Biochemist: The target is a CspA-family cold shock protein from Rhodobacterales: MLGLVLWFNPEARVGMIWCDDQGPLAFLAPEVDLPHGREALDCGDQITFSVEMRDDVRYVRDVLSVTSAMGATDPREILAGYHSTREAESHLSIVA

The starting minibinder is: NNSSSLSSSELLDLIKRLLKRLRKSFKKVFPRIKKFFKKLFAKKGGDESDFDEWIKKEGDEMMSQAEETLVAFLKRLAANQ

The predicted pose of the binder on its target:
Amino acid sequence: MLGLVLWFNPEARVGMIWCDDQGPLAFLAPEVDLPHGREALDCGDQITFSVEMRDDVRYVRDVLSVTSAMGATDPREILAGYHSTREAESHLSIVA
Amino acid sequence: NNSSSLSSSELLDLIKRLLKRLRKSFKKVFPRIKKFFKKLFAKKGGDESDFDEWIKKEGDEMMSQAEETLVAFLKRLAANQ
């Protein structure tokens, strides 16, 4: 699953992730390891991750990759899950 | 004229819809965040009355930051035509 880091607290190592399926936010708890020896995430980072549901709240299970906002994966990858069609015109490159 | 991009109206509508979803989902996630912070605050020897005041402020800041991040992301998408 692809997500956008909306908020992250480096002291508590908790975060809140916008998910590409337009489903619930995912909660990132401190026990979840970050790849490549990362210690923190930044607002606007993009992650690939797996999730689990616990008491009607989506939790991050594994973080597989992190792309910083400055070296970002094309934002169209996140919105590709919303745009199940190319119903739109050639302008999709702008939105997606 | 330059119709190759989202109009300002279309972008505003997208932002509004996604912020509404964000706010709805935040209400479900925040109690989990709050419980975790309460445990951490207690381990540091914090007083419960200090935590209640602190977490109210943190919750507002968290929501504001989350909204700013999402809006900035959507504006960046609209700008990358």

How does it sit?

Structural biologist: Two helices lie across the target's strands. The first covers target W7, M16, W18 and F27, and the second runs over target L4, L6 and W7. The structures and binding effects, however plausible, are all computed rather than measured.

Biochemist: Binder M62, in the second helix, rests on target W7. Would M62I be worth keeping?

Structural biologist: Yes, predicted binding improves, making this the best design so far. Isoleucine touches target W7 and M16, and its stiffer, branched shape may fit that greasy surface better.

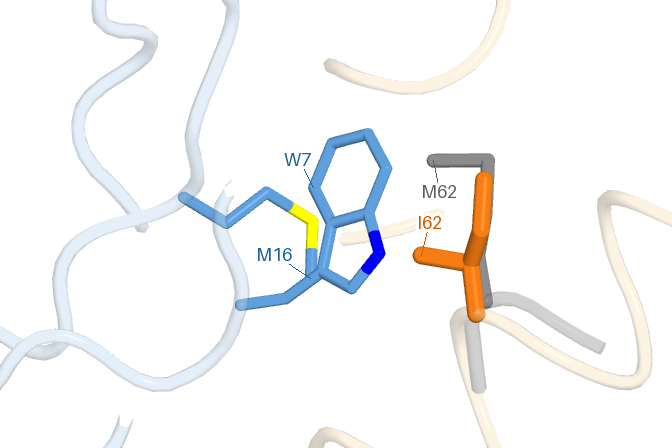
M62I beside target W7 and M16, with the old side chain gray, the new one orange and target residues blue. Each close-up shows one of several predicted models, with close polar atoms joined by dashes; the text counts only contacts that most of the models share.

Biochemist: Binder F26, A66 and L70 touch target M16, L6 and W18, respectively. What do F26N, A66Y and L70Y do to the interaction?

Structural biologist: They loosen it greatly in the prediction, leaving no reliable placement for the binder. Lost hydrophobic cover or crowding by the tyrosines could be responsible.

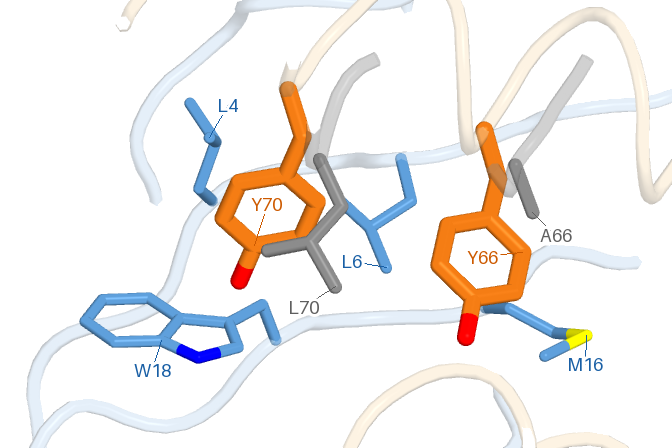
L70Y and A66Y with target L4, L6, M16 and W18.

Biochemist: Binder R21 hydrogen-bonds to target Q22, and binder F73 meets target L4 and Y82. Is the target held less tightly after R21K and F73H?

Structural biologist: No, about equally tightly in the model, so neither is kept. Lysine bonds to the target's Q22 backbone and touches its W18, while histidine retains only target L4. Both seem passable substitutes.

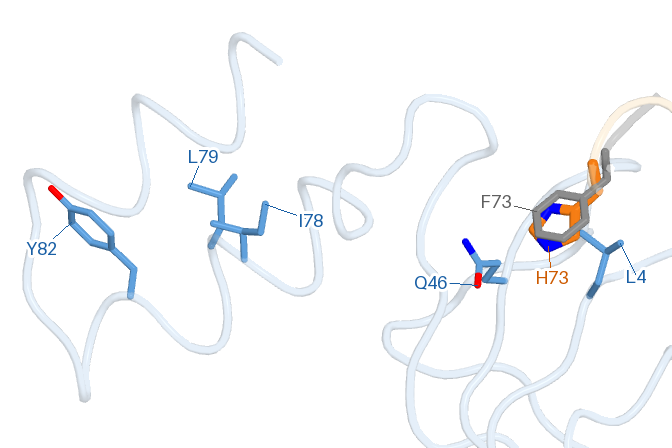
F73H with target L4, Q46 and Y82.

Biochemist: Binder F36 covers target V14, F27 and P30. Binder T69 touches target L6 and C43 and hydrogen-bonds to the L6 backbone. Are F36I and T69L worth adopting?

Structural biologist: Not especially; predicted binding barely changes. Isoleucine gives up target F27. Leucine adds target G44 but cannot make the hydrogen bond, which binder Q65 takes over, perhaps compensating.

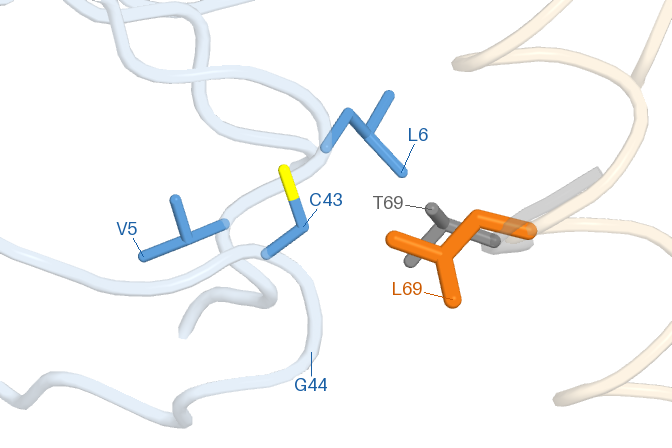
T69L with target L6, C43 and G44.

Biochemist: Binder D13 has no lasting contact, Q65 lies against target W7, and F73 against target L4 and Y82. What do D13R, Q65I and F73H do?

Structural biologist: They tighten the modelled interaction, and all carry forward. R13 stays unengaged, I65 meets target W7, and H73 keeps target L4. Binder R21 gains contacts with target Q22. A nonpolar neighbour may suit the tryptophan better than glutamine, but no swap is isolated.

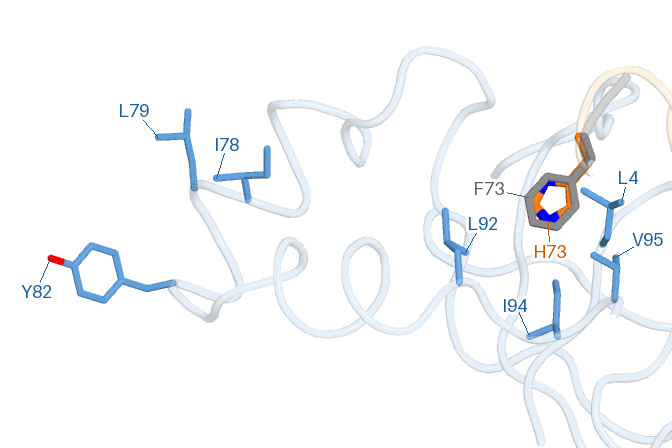
F73H with target L4, Y82 and I94.

Biochemist: Binder L40 touches target E11, I62 touches target W7, and A66 touches target L6. Is binding less tight after L40I, I62F and A66T?

Structural biologist: Yes, the predicted hold is far weaker. The binder shifts, with I40 meeting target A12, F62 only grazing target W7, and T66 still on target L6. Binder L22 and L70 lose target L6 and W18, respectively. Extra bulk at 62 and 66 may unseat the helix.

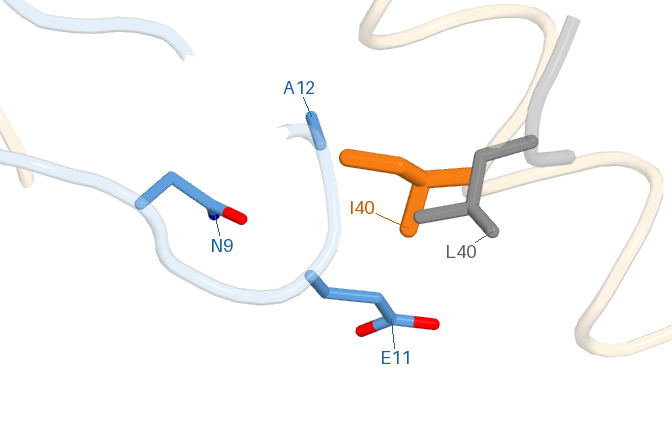
L40I with target N9, E11 and A12, the old binder overlaid on the new pose.

Biochemist: Binder V29 sits among target M16, L25 and F27, F36 covers target V14, F27 and P30, and I65 meets target W7. Would you keep V29W, F36M and I65M?

Structural biologist: No, computed binding declines sharply. W29 additionally reaches target W7, and M65 stays on it, but the binder moves and M36 trades target F27 and P30 for A12. The tryptophan may wedge the surfaces apart.

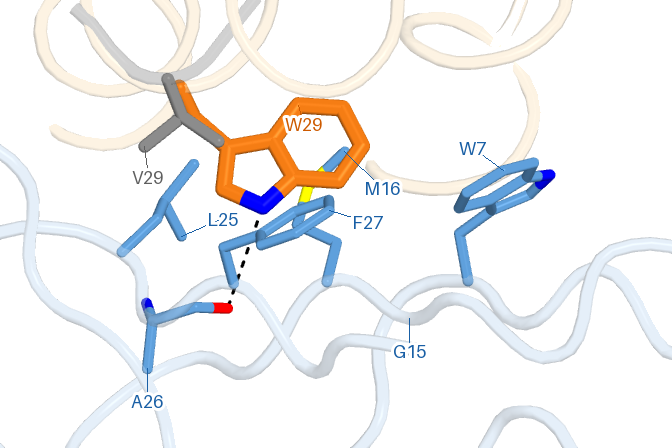
V29W with target W7, M16, L25 and F27, the old binder overlaid on the new pose.

Biochemist: Binder I62 rests on target W7. What does the reversal I62M do?

Structural biologist: It loosens the predicted interaction, so isoleucine stays. Methionine touches both target W7 and M16, so reaching M16 cannot explain isoleucine's advantage; shape or rigidity is likelier. Elsewhere, binder K44 loses a salt bridge to target E11.

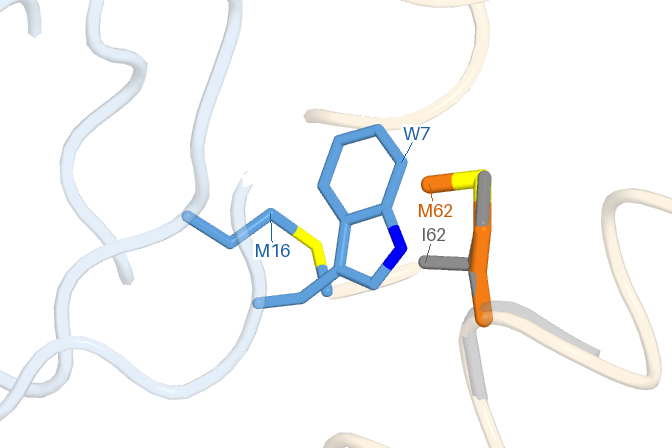
I62M with target W7 and M16.

Biochemist: Binder F26 touches target M16, F37 touches target W7, N9 and A12, and L70 touches target W18. Is the grip looser after F26S, F37Y and L70R?

Structural biologist: Yes, it is predicted to be looser. Y37 adds a hydrogen bond to target N9, and R70 reaches target L6 as well as W18, but S26 merely brushes target L25. Uncovering target M16 and putting charge on a hydrophobic patch probably outweigh the new bond.

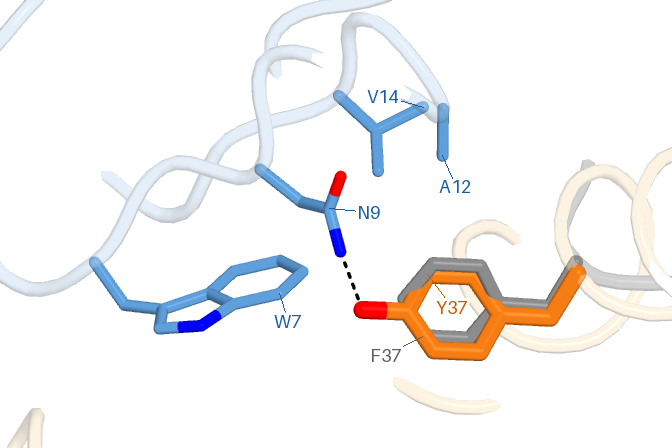
F37Y with target W7, N9, A12 and V14.

Biochemist: Binder R21 bonds to the target's Q22 backbone, K44 pairs with target E11, and I65 meets target W7. Are R21L, K44Y and I65M worth having?

Structural biologist: No, modelled binding falls steeply. M65 keeps target W7, but neither L21 nor Y44 finds a lasting partner. Losing those polar links is a plausible cause, though I65M could contribute.

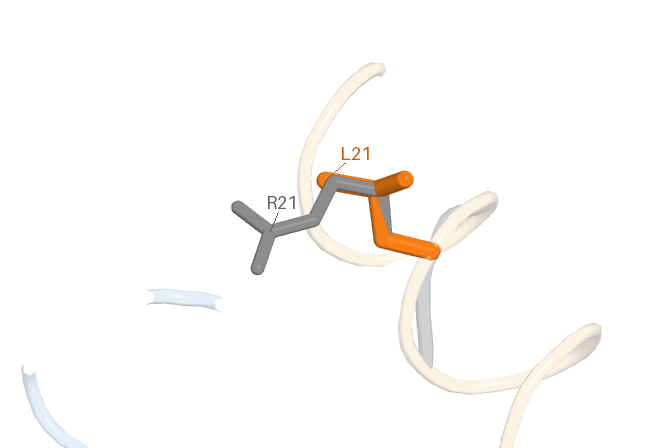
R21L, with the old binder overlaid on the new pose and no target residue near enough to draw.

Biochemist: Binder I33 nestles among target W7, M16 and F27, and A66 faces target L6. What do I33R and A66D do?

Structural biologist: They loosen the predicted interaction drastically, and no trustworthy arrangement emerges. Both put charges against nonpolar groups, where shedding water is probably too costly.

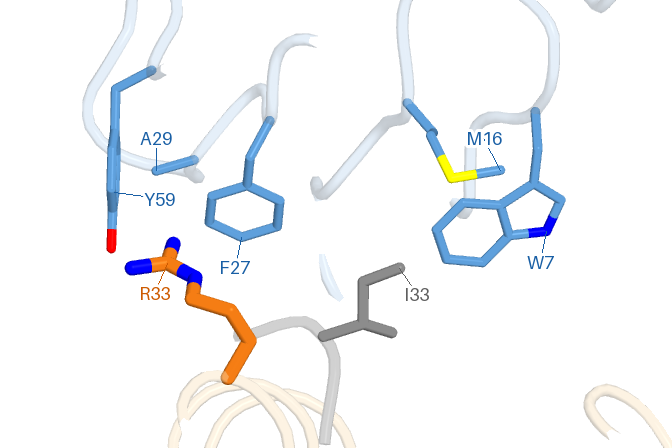
I33R with target W7, M16 and F27, the mutant overlaid on the earlier design's pose.

Biochemist: Binder L18 leans on target W18, K28 pairs with target D56, and L74 has no regular partner. Is binding less tight after L18F, K28R and L74A?

Structural biologist: No, it is predicted to be about as tight, so they are set aside. F18 still meets target W18, R28 keeps the salt bridge, and A74 stays free. Preserving the chemistry may suffice, even though binder L22 loses target L6 and W18.

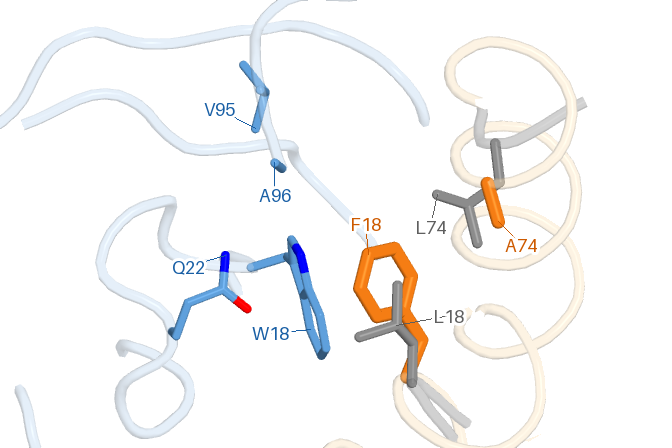
L18F and L74A with target W18, Q22, V95 and A96.

Biochemist: Again, binder I62 touches target W7 and L74 nothing consistently. Should we adopt I62W and L74V?

Structural biologist: No, computed binding declines greatly. W62 stays on target W7 and V74 skims target I94, but binder L22, F26 and K28 lose target L6, M16 and D56, respectively. As with phenylalanine, a large ring at 62 may disturb the wider fit.

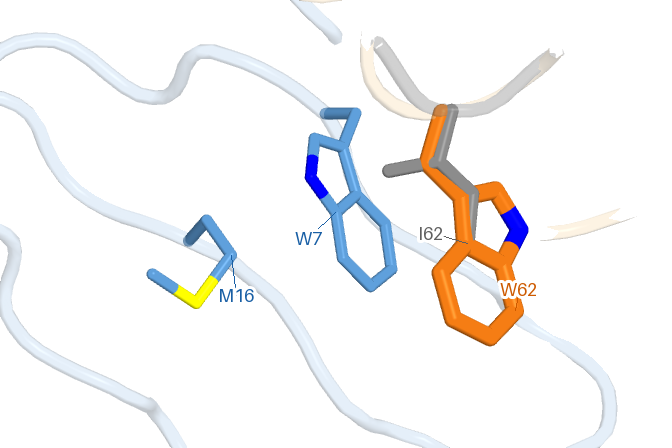
I62W with target W7 and M16.

Biochemist: Binder V29 contacts target M16, L25 and F27. Binder R32 lies along target F27, V57 and Y59, hydrogen-bonding to Y59. What do V29T and R32F do?

Structural biologist: They loosen the modelled interaction. T29 loses target L25, and F32 retains only target V57. Threonine brings a hydroxyl into a greasy spot, and phenylalanine cannot replace arginine's hydrogen bond; either could matter.

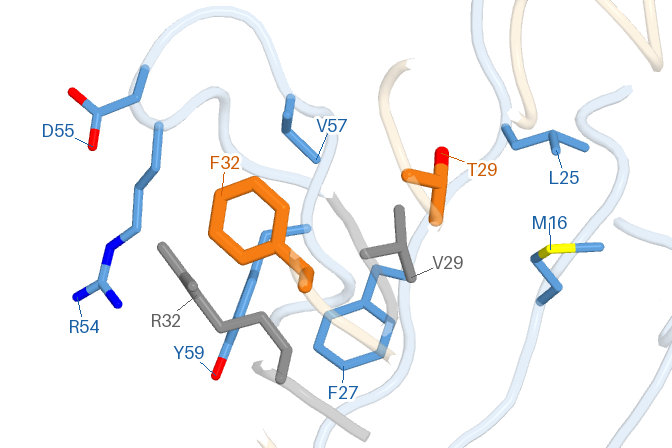
R32F and V29T with target M16, L25, F27, V57 and Y59.

Biochemist: Binder S25 touches target L25 and bonds to its backbone, while F36 covers target V14, F27 and P30. Is the hold weaker after S25V and F36W?

Structural biologist: Yes, much weaker in the prediction. W36 adds target A29, but V25 touches target L25 without the hydrogen bond, and binder K28 loses target D56. The missing hydroxyl or the extra bulk may spoil the helix's seating.

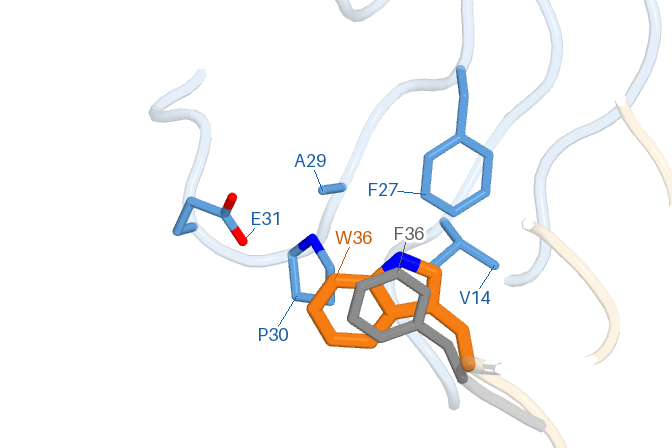
F36W with target V14, F27, A29 and P30, the old binder overlaid on the new pose.

Biochemist: Binder F37 meets target W7, N9 and A12, while V71 has no stable contact. Would F37L and V71T be worth keeping?

Structural biologist: Yes, predicted binding improves, and both are kept. L37 only grazes target N9 and A12, and T71 stays unengaged, so the contacts do not explain the gain.

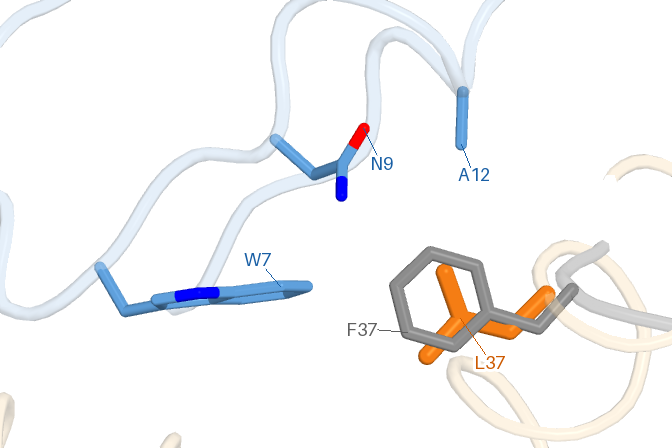
F37L with target W7, N9 and A12.

Biochemist: Which design comes out best overall?

Structural biologist: That last mutant, carrying D13R, F37L, M62I, Q65I, V71T and F73H. Its interface is confidently modelled, and it is predicted to bind far better than the start. Its sequence is: NNSSSLSSSELLRLIKRLLKRLRKSFKKVFPRIKKFLKKLFAKKGGDESDFDEWIKKEGDEIMSIAEETLTAHLKRLAANQ

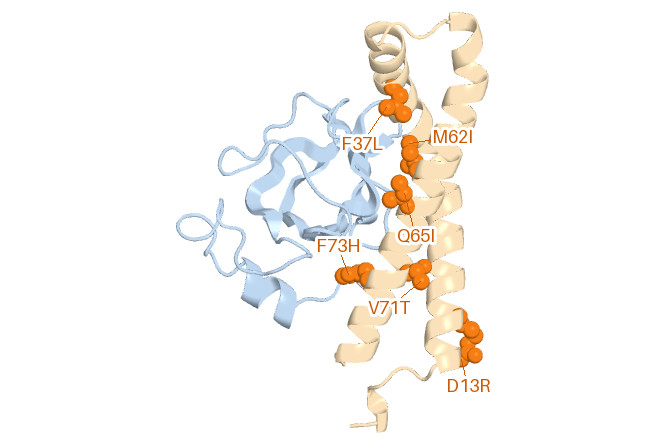
The final complex, with the target pale blue, the binder pale orange and side chains that differ from the start as orange spheres.

Biochemist: So what does this target want from a binder?

Structural biologist: The predictions favor close-fitting hydrophobic cover for target L6, W7, M16, W18 and F27. On the binder, that means L18, L22, F26, V29, I33 and F36 in the first helix, and I62, I65, a small A66 and L70 in the second. Only isoleucine over methionine at 62 is established in isolation; the other preferences are inferred from grouped swaps and contacts.

Around that core, they favor hydrogen bonds from binder R21, S25 and R32 to target Q22, the L25 backbone and Y59, and positive side chains at binder 28 and 44 facing target D56 and E11. Binder 18, 69 and 73 look more forgiving. Avoid charged or polar replacements in the core, large rings at binder 29, 62 or 66, and trading the polar links at 21, 25, 32 and 44 for hydrophobic bulk.